A binder at this site had to cover the side chains of two helical segments while also finding hydrogen-bond partners for the backbone and polar loops around them. The target was a type I restriction enzyme R protein N-terminal domain-containing protein, and the binder a 115-residue nanobody.

Target sequence: MAFSDYRKYTASELKKIFRVTIKNNEDLFSSFIPSGNDYAELQTSVIKMSSRLRLSKFDNEATRGNLLVARILWTASEVYNLGVFFEPLVNFQEQPPIILPHQLNGAYDGALSLDEIDLVSPIISIVEVKRSNLAEGLGQCLAEMYATLHIFQQEKVYGIITDGEVWEFLLLQDAVLSVDARNYYIKSVADIVDRIGYIAMLFTT

Starting nanobody: QVQLVESGGALVQPGGSLRLSCAASGFSLSGKLSRWYRQAPGKEREWVAGMIGKGGYTSYEDSVKGRFTISRDDARNTVYLQMNSLKPEDTAVYYCNVRYGGDYWGQGTQVTVSS

Predicted starting complex, target first:
Amino acid sequence: MAFSDYRKYTASELKKIFRVTIKNNEDLFSSFIPSGNDYAELQTSVIKMSSRLRLSKFDNEATRGNLLVARILWTASEVYNLGVFFEPLVNFQEQPPIILPHQLNGAYDGALSLDEIDLVSPIISIVEVKRSNLAEGLGQCLAEMYATLHIFQQEKVYGIITDGEVWEFLLLQDAVLSVDARNYYIKSVADIVDRIGYIAMLFTT
Amino acid sequence: QVQLVESGGALVQPGGSLRLSCAASGFSLSGKLSRWYRQAPGKEREWVAGMIGKGGYTSYEDSVKGRFTISRDDARNTVYLQMNSLKPEDTAVYYCNVRYGGDYWGQGTQVTVSS
Repeated sequence: MAFSDYRKYTASELKKIFRVTIKNNEDLFSSFIPSGNDYAELQTSVIKMSSRLRLSKFDNEATRGNLLVARILWTASEVYNLGVFFEPLVNFQEQPPIILPHQLNGAYDGALSLDEIDLVSPIISIVEVKRSNLAEGLGQCLAEMYATLHIFQQEKVYGIITDGEVWEFLLLQDAVLSVDARNYYIKSVADIVDRIGYIAMLFTT
Repeated sequence: QVQLVESGGALVQPGGSLRLSCAASGFSLSGKLSRWYRQAPGKEREWVAGMIGKGGYTSYEDSVKGRFTISRDDARNTVYLQMNSLKPEDTAVYYCNVRYGGDYWGQGTQVTVSS
């Protein structure tokens, strides 16, 4: 299992492994403007589900992925005509330009593309689902973002690390991993869905 | 069969306005990535404006911000480019592009801004 093997590394180790700079406290959404779309049905659904999960023995990554994350990603795909792909198998068969301790293969938890049907470029974002500390998702998310740049021959890709309730956005471009200064929460699903739409627009040029 | 047809290109004086239309047939424009490009003589084709989503996110090349507006009419299945405060440097053939499984292009419409 190659992407998941990167979970064990600290941010300091990941900088050395992937030869990247990591910048936190960035404003990835400085030009963002809300769409004005009505998300009331989604908002009610995710709040109700979140409340039930807090009492459940089955509140795990898979449950959050299927009941919270998938609902939000599907709404974004309908509103912005995006392809949404769950657990796509990805294998980077070529030698990466740097020596890596593990292979770049496995399934992403999610991926978003401007193509509605096929997992083809441009891949606008990958999605990593975690149950606990979102920082534990950084290594796998970075490995998947890195693989995406090379497999799909892209200059940039966004990443999302989420437990379904808290959503964190990242950008990998020019050997810089930028972590957005703000987290977004399911108490306002518009903030999440519309940021996905904003990201999609950044790939339109 | 998928087809895009631009119209509305004309000769106009500097400071004038013009609205380009791109009518789609064979598929629905709603929500899809729609873009305008332009190509001046002897230059490479350049992106001008884009729109994605049913509620519509828009984006513009810096030289046209505040002067040009992309919009869409789902009932007419048509995307528009409203061009105000036109300048001689806006003279080009304007192309409509829509992503629907791949990129589809219109034939282009000529815009000429001259005294």

Numbering runs sequentially along each chain, not by an antibody scheme. Initially, the binder's CDR2 loop lay against target residues including Tyr80, Tyr198 and Met201, while CDR1 and the framework met the target's terminal Thr204 and Thr205. All structures and binding effects here, however plausible, were computed rather than measured.

## Design 1: Ser59Asp

Ser59Asp put a negative charge in CDR2, where the serine rested against target Met201. On assessment, the variant was predicted to underperform the starting nanobody, which remained the working design. No reliable pose emerged, but a carboxylate was probably a poor neighbour for the nonpolar methionine.

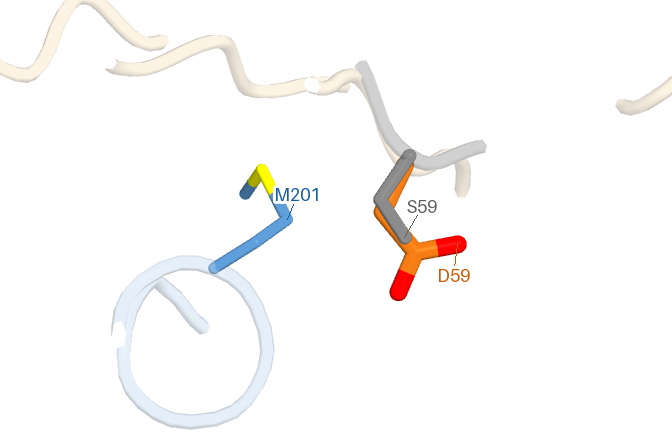
Ser59Asp beside target Met201, with the old side chain gray, the new one orange and the target blue. Dashes in these pictures mark polar contacts in a single prediction; the text follows the consensus of the predictions, so the two can differ.

## Design 2: Gly50Arg

Gly50Arg introduced a long, charged side chain at a CDR2 glycine that only grazed target Met201. The predicted effect on affinity was detrimental. The complex could not be modelled with confidence; arginine may have been too large for the available space.

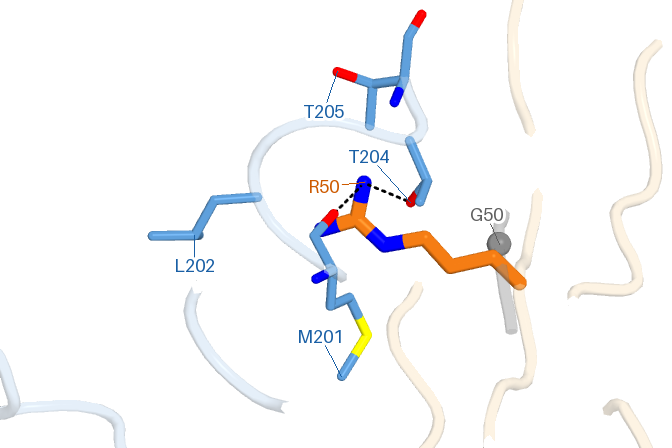
Gly50Arg with target Met201, Leu202, Thr204 and Thr205.

## Design 3: Ser59Asn

Ser59Asn exchanged the serine lying against target Met201 for a neutral amide. In the model, this appeared to leave the nanobody better at binding, and it became the working design. Asn59 kept the methionine contact, and binder Tyr57 gained packing against target Ser35. Since asparagine and aspartate are similar in size, their opposite outcomes suggested that negative charge was unwelcome here.

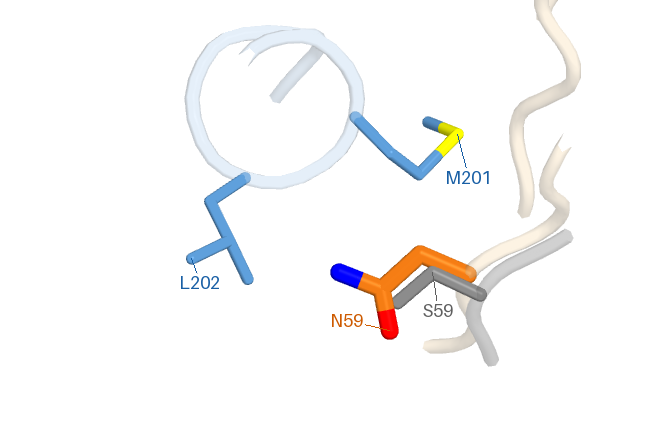
Ser59Asn with target Met201 and Leu202.

## Design 4: Arg35Gly

Arg35Gly removed a CDR1 side chain that lay against target Thr204 and hydrogen-bonded to its backbone. The model suggested far lower affinity than before, and arginine stayed. There was no dependable pose, but the replacement probably removed an anchor for the end of the target's helix.

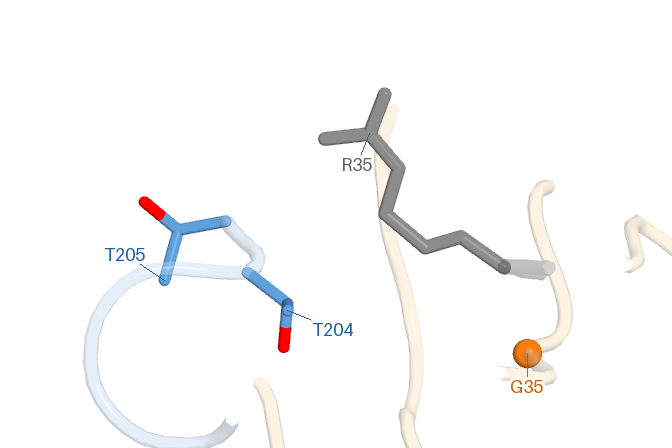
Arg35Gly with target Thr204 and Thr205.

## Design 5: Gly53Ser

Gly53Ser added a small side chain where CDR2 brushed target Val79 and Tyr80. When assessed, the binder was predicted to fall far short of the working design. No trustworthy pose was available to explain this. The loop may have needed glycine's unusual backbone angles, or had no room for a side chain.

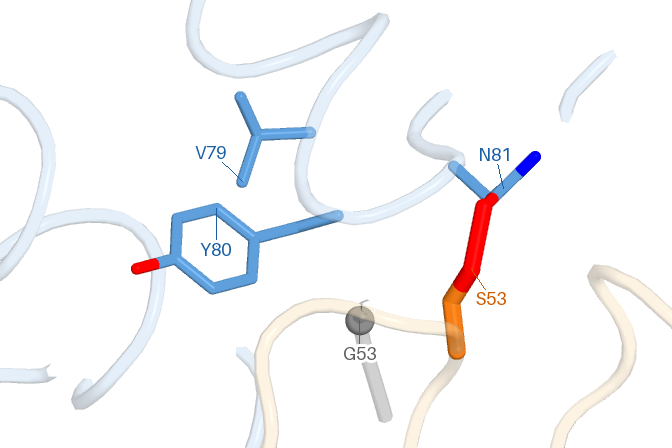
Gly53Ser with target Val79, Tyr80 and Asn81.

## Design 6: Ser30Asp and Thr58Asn

Ser30Asp in CDR1 and Thr58Asn in CDR2 changed residues in marginal contact with target Asn81 and Met201, respectively. Their computed effect on affinity was beneficial, and both were carried forward. Asp30 hydrogen-bonded through its backbone to target Asn81, while Asn58 remained peripheral. The new bond may have helped, but this comparison could not separate the two replacements.

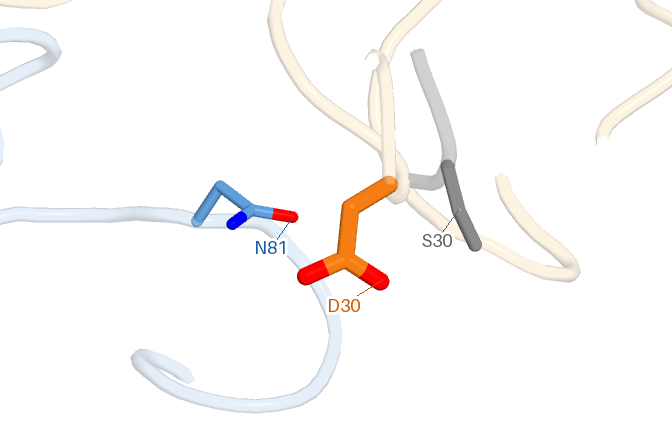
Ser30Asp with target Asn81.

## Design 7: Ile52Ser

Ile52Ser shortened a hydrophobic CDR2 side chain nestled against target Met201 and Thr204. In the model, the nanobody appeared far worse at binding, so isoleucine was retained. The variant could not be placed reliably; a small hydroxyl-bearing residue presumably left nonpolar space unfilled.

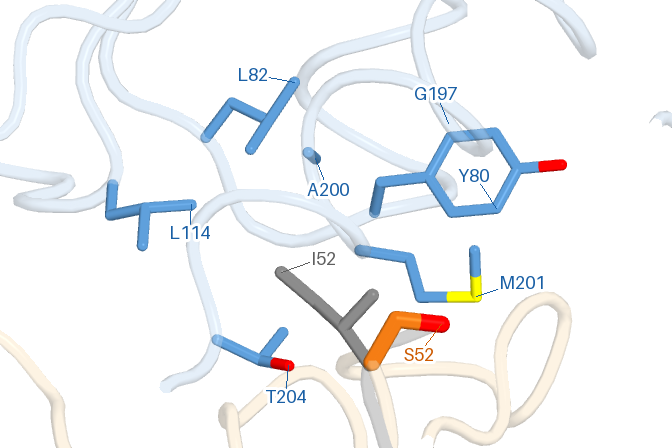
Ser52 of the Ile52Ser variant, laid onto the earlier design's pose, with target Tyr80, Leu82, Leu114, Gly197, Ala200, Met201 and Thr204.

## Design 8: Asp30Asn and Gly56Leu

Asp30Asn neutralized the residue whose backbone bonded to target Asn81, and Gly56Leu enlarged a CDR2 residue that skimmed target Tyr80. The model suggested lower affinity, and neither was kept. Leu56 reached target Ser35, Asn37 and Tyr80, but Asn30 no longer made its hydrogen bond, and binder Arg35 lost its bond to target Thr204. The added packing apparently failed to repay these losses.

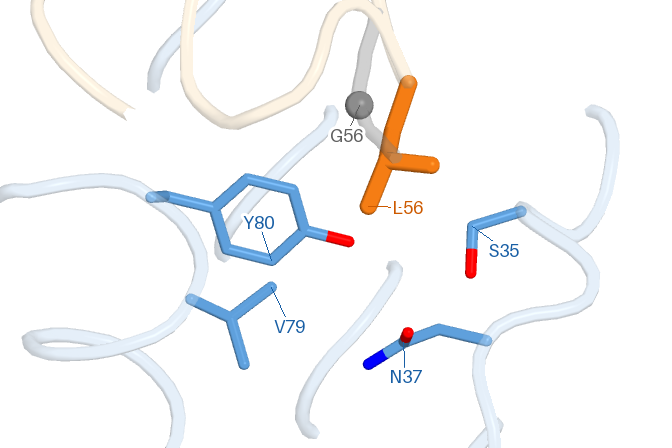
Gly56Leu with target Ser35, Asn37, Val79 and Tyr80.

## Design 9: Gly50Ser

Gly50Ser placed a hydroxyl at the glycine that by now lightly touched target Thr204. On assessment, this binder was predicted to outperform the working design, and it took over that role. Ser50 fitted against the threonine, hydrogen-bonding to both its backbone and its side chain. Elsewhere, binder Gly102 gained a backbone bond to target Asp115, and binder Ile52 lost its packing with target Met201. Serine was probably small enough to supply a polar partner where arginine had not fitted.

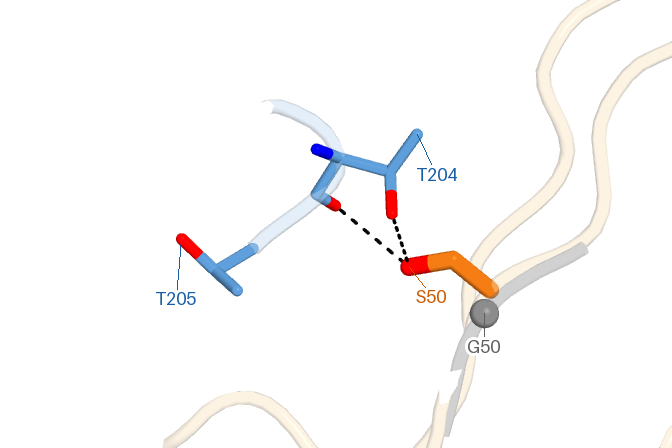
Gly50Ser with target Thr204 and Thr205.

## Design 10: Tyr100Arg

Tyr100Arg replaced a CDR3 ring resting on target Glu116 with a positive side chain. Essentially no effect on affinity was predicted, and tyrosine stayed. Despite the complementary charge, arginine found no lasting contact. Backbone bonds from binder Gly55 to target Asn37 and from binder Gly102 to target Asp115 disappeared, while binder Ile52 regained target Met201. Either these shifts balanced or the contacts contributed little.

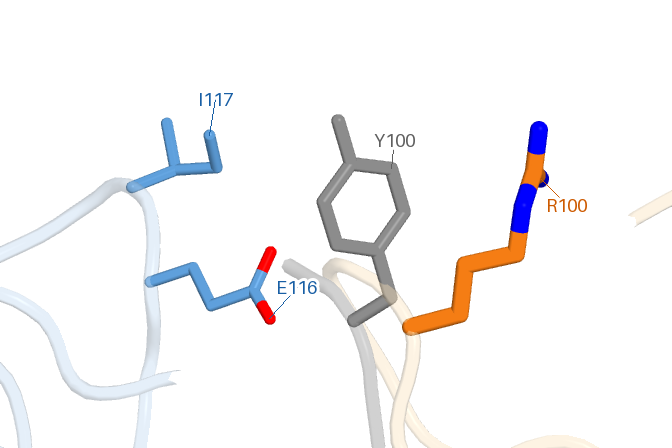
Tyr100Arg with target Glu116 and Ile117.

## Design 11: Gly55Phe and Tyr57Ile

Gly55Phe altered the glycine whose backbone bonded to target Asn37. Tyr57Ile removed a tyrosine that hydrogen-bonded to the backbone of target Ile33, Ser35 and Asp194 and lay against target Ser35, Tyr80, Gly197, Tyr198 and Met201. In the model, the pair appeared to worsen binding and was dropped.

Phe55 touched target Asn37 without the hydrogen bond, and Ile57 retained only packing with target Tyr80, Gly197 and Met201. Binder Arg35 also lost its bond to target Thr204. Loss of the tyrosine's network was a plausible cause, though neither replacement was tested alone.

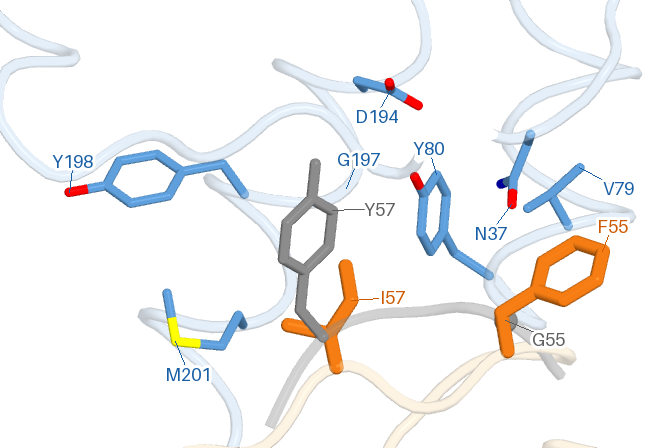
Tyr57Ile and Gly55Phe with target Asn37, Val79, Tyr80, Asp194, Gly197, Tyr198 and Met201.

## Design 12: Asp30Ser

Asp30Ser restored the original residue where the binder's backbone bonded to target Asn81. The model suggested that affinity stayed about where it was, and aspartate remained. Ser30 had no stable contact. Bonds from binder Arg99 and Gly102 to target Ser121 and Asp115, respectively, were lost, while binder Ile52 recovered target Met201. Aspartate thus seemed dispensable, hinting that Thr58Asn had mattered in design 6, although the background had since changed.

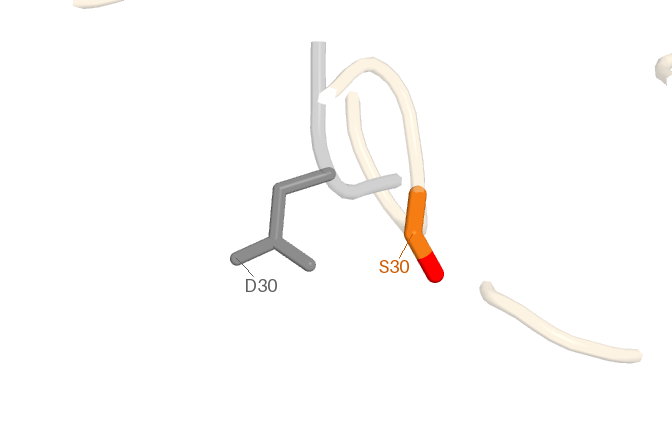
Asp30Ser, with no target residue near enough to be drawn.

## Design 13: Ser50Gly and Asn58Ser

Ser50Gly removed the hydroxyl bonded to target Thr204, and Asn58Ser shortened a residue that scarcely reached target Met201. When assessed, the binder was predicted to underperform the working design, which stood unchanged. Gly50 and Ser58 made only glancing contacts, and binder Arg35 and Gly102 lost their bonds to target Thr204 and Asp115. This agreed with the benefit of serine in design 9, although Asn58Ser may have contributed.

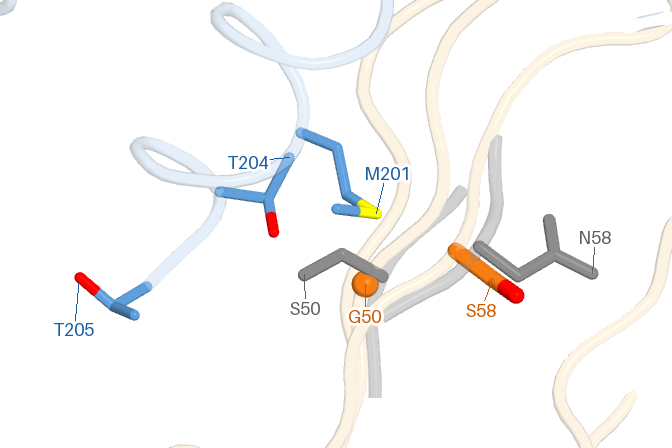
Ser50Gly and Asn58Ser with target Met201, Thr204 and Thr205.

## Design 14: Gly55Tyr and Tyr57Phe

Gly55Tyr added a ring at the glycine bonded to target Asn37, while Tyr57Phe took the hydroxyl from the tyrosine bonded to target Ile33, Ser35 and Asp194. The expected effect on affinity was detrimental, and neither was adopted.

Tyr55 kept its backbone bond and leaned on target Asn37. Phe57 preserved the ring's packing and extended it to target Phe32 and Asp194, but made no hydrogen bonds. Binder Lys54 lost its backbone bond to target Val79, while binder Lys32 and Ile52 gained contacts with target Asn81 and Met201. Packing seemingly could not replace the hydroxyl, though Gly55Tyr could have shared responsibility.

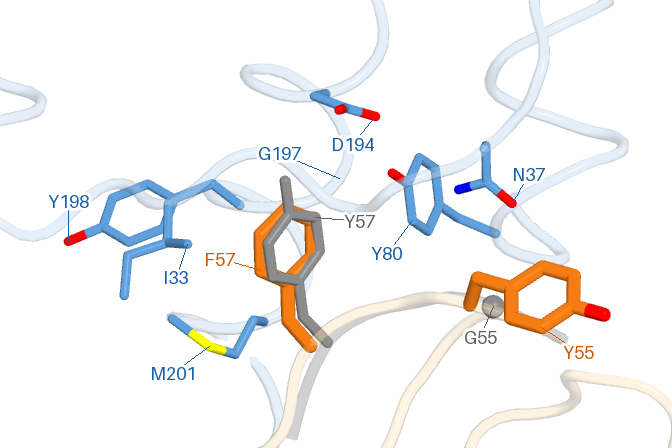
Tyr57Phe and Gly55Tyr with target Ile33, Asn37, Tyr80, Asp194, Gly197, Tyr198 and Met201.

## Design 15: Gly55Pro

Gly55Pro constrained the backbone that bonded to target Asn37. In the model, the nanobody appeared no better or worse at binding, so glycine stayed. Proline kept that bond and settled against target Ser35, Gly36 and Asn37. Binder Lys32 gained a bond to target Asn81, and binder Ile52 shifted from target Thr204 to Met201, but binder Lys54 and Arg99 lost their bonds to target Val79 and Ser121. Gains and losses probably cancelled.

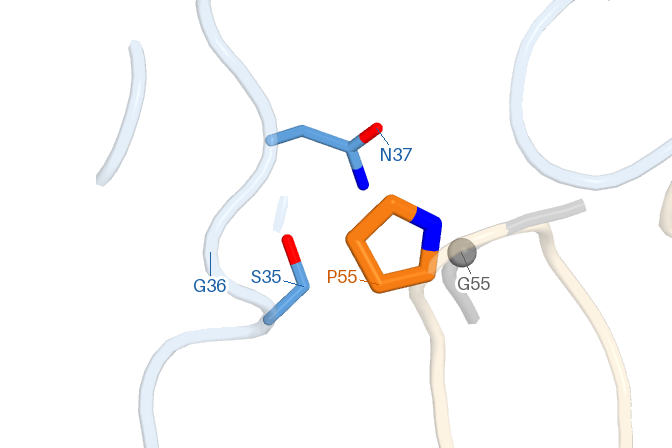
Gly55Pro with target Ser35, Gly36 and Asn37.

## What the predictions favored

The best binder was design 9, carrying Ser30Asp, Gly50Ser, Thr58Asn and Ser59Asn. It was predicted to bind far better than the starting nanobody, with moderate confidence in the modelled interface.

Final sequence: QVQLVESGGALVQPGGSLRLSCAASGFSLDGKLSRWYRQAPGKEREWVASMIGKGGYNNYEDSVKGRFTISRDDARNTVYLQMNSLKPEDTAVYYCNVRYGGDYWGQGTQVTVSS

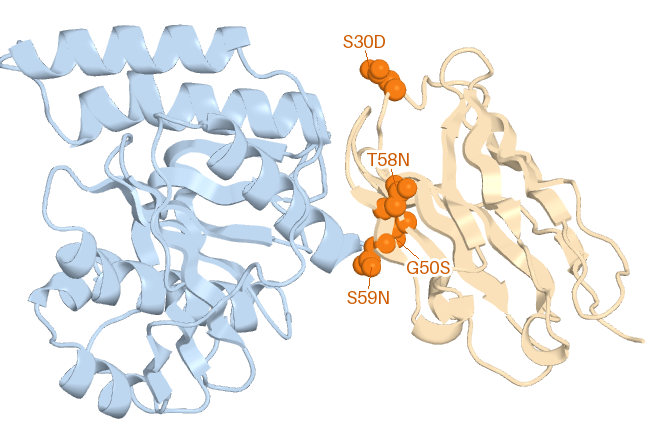
The whole final complex, with the target pale blue, the binder pale orange and side chains that differ from the start as orange spheres.

The predictions favored hydrogen bonds to the target's backbone around a compact hydrophobic contact. On the binder, this meant arginine at 35 and a small hydroxyl at 50 to hold target Thr204, with nonpolar Ile52 alongside. Tyrosine appeared preferable at binder position 57, offering both a ring and a hydroxyl, though it was only changed in pairs. A neutral amide suited position 59, and possibly 58.

Binder positions 30 and 100 tolerated the single replacements tried, and 55 accepted proline. The predictions argued against negative charge at 59, a bulky cation at 50, even a small side chain at 53, and extra packing at 55 or 56 in designs that gave up hydrogen bonds elsewhere.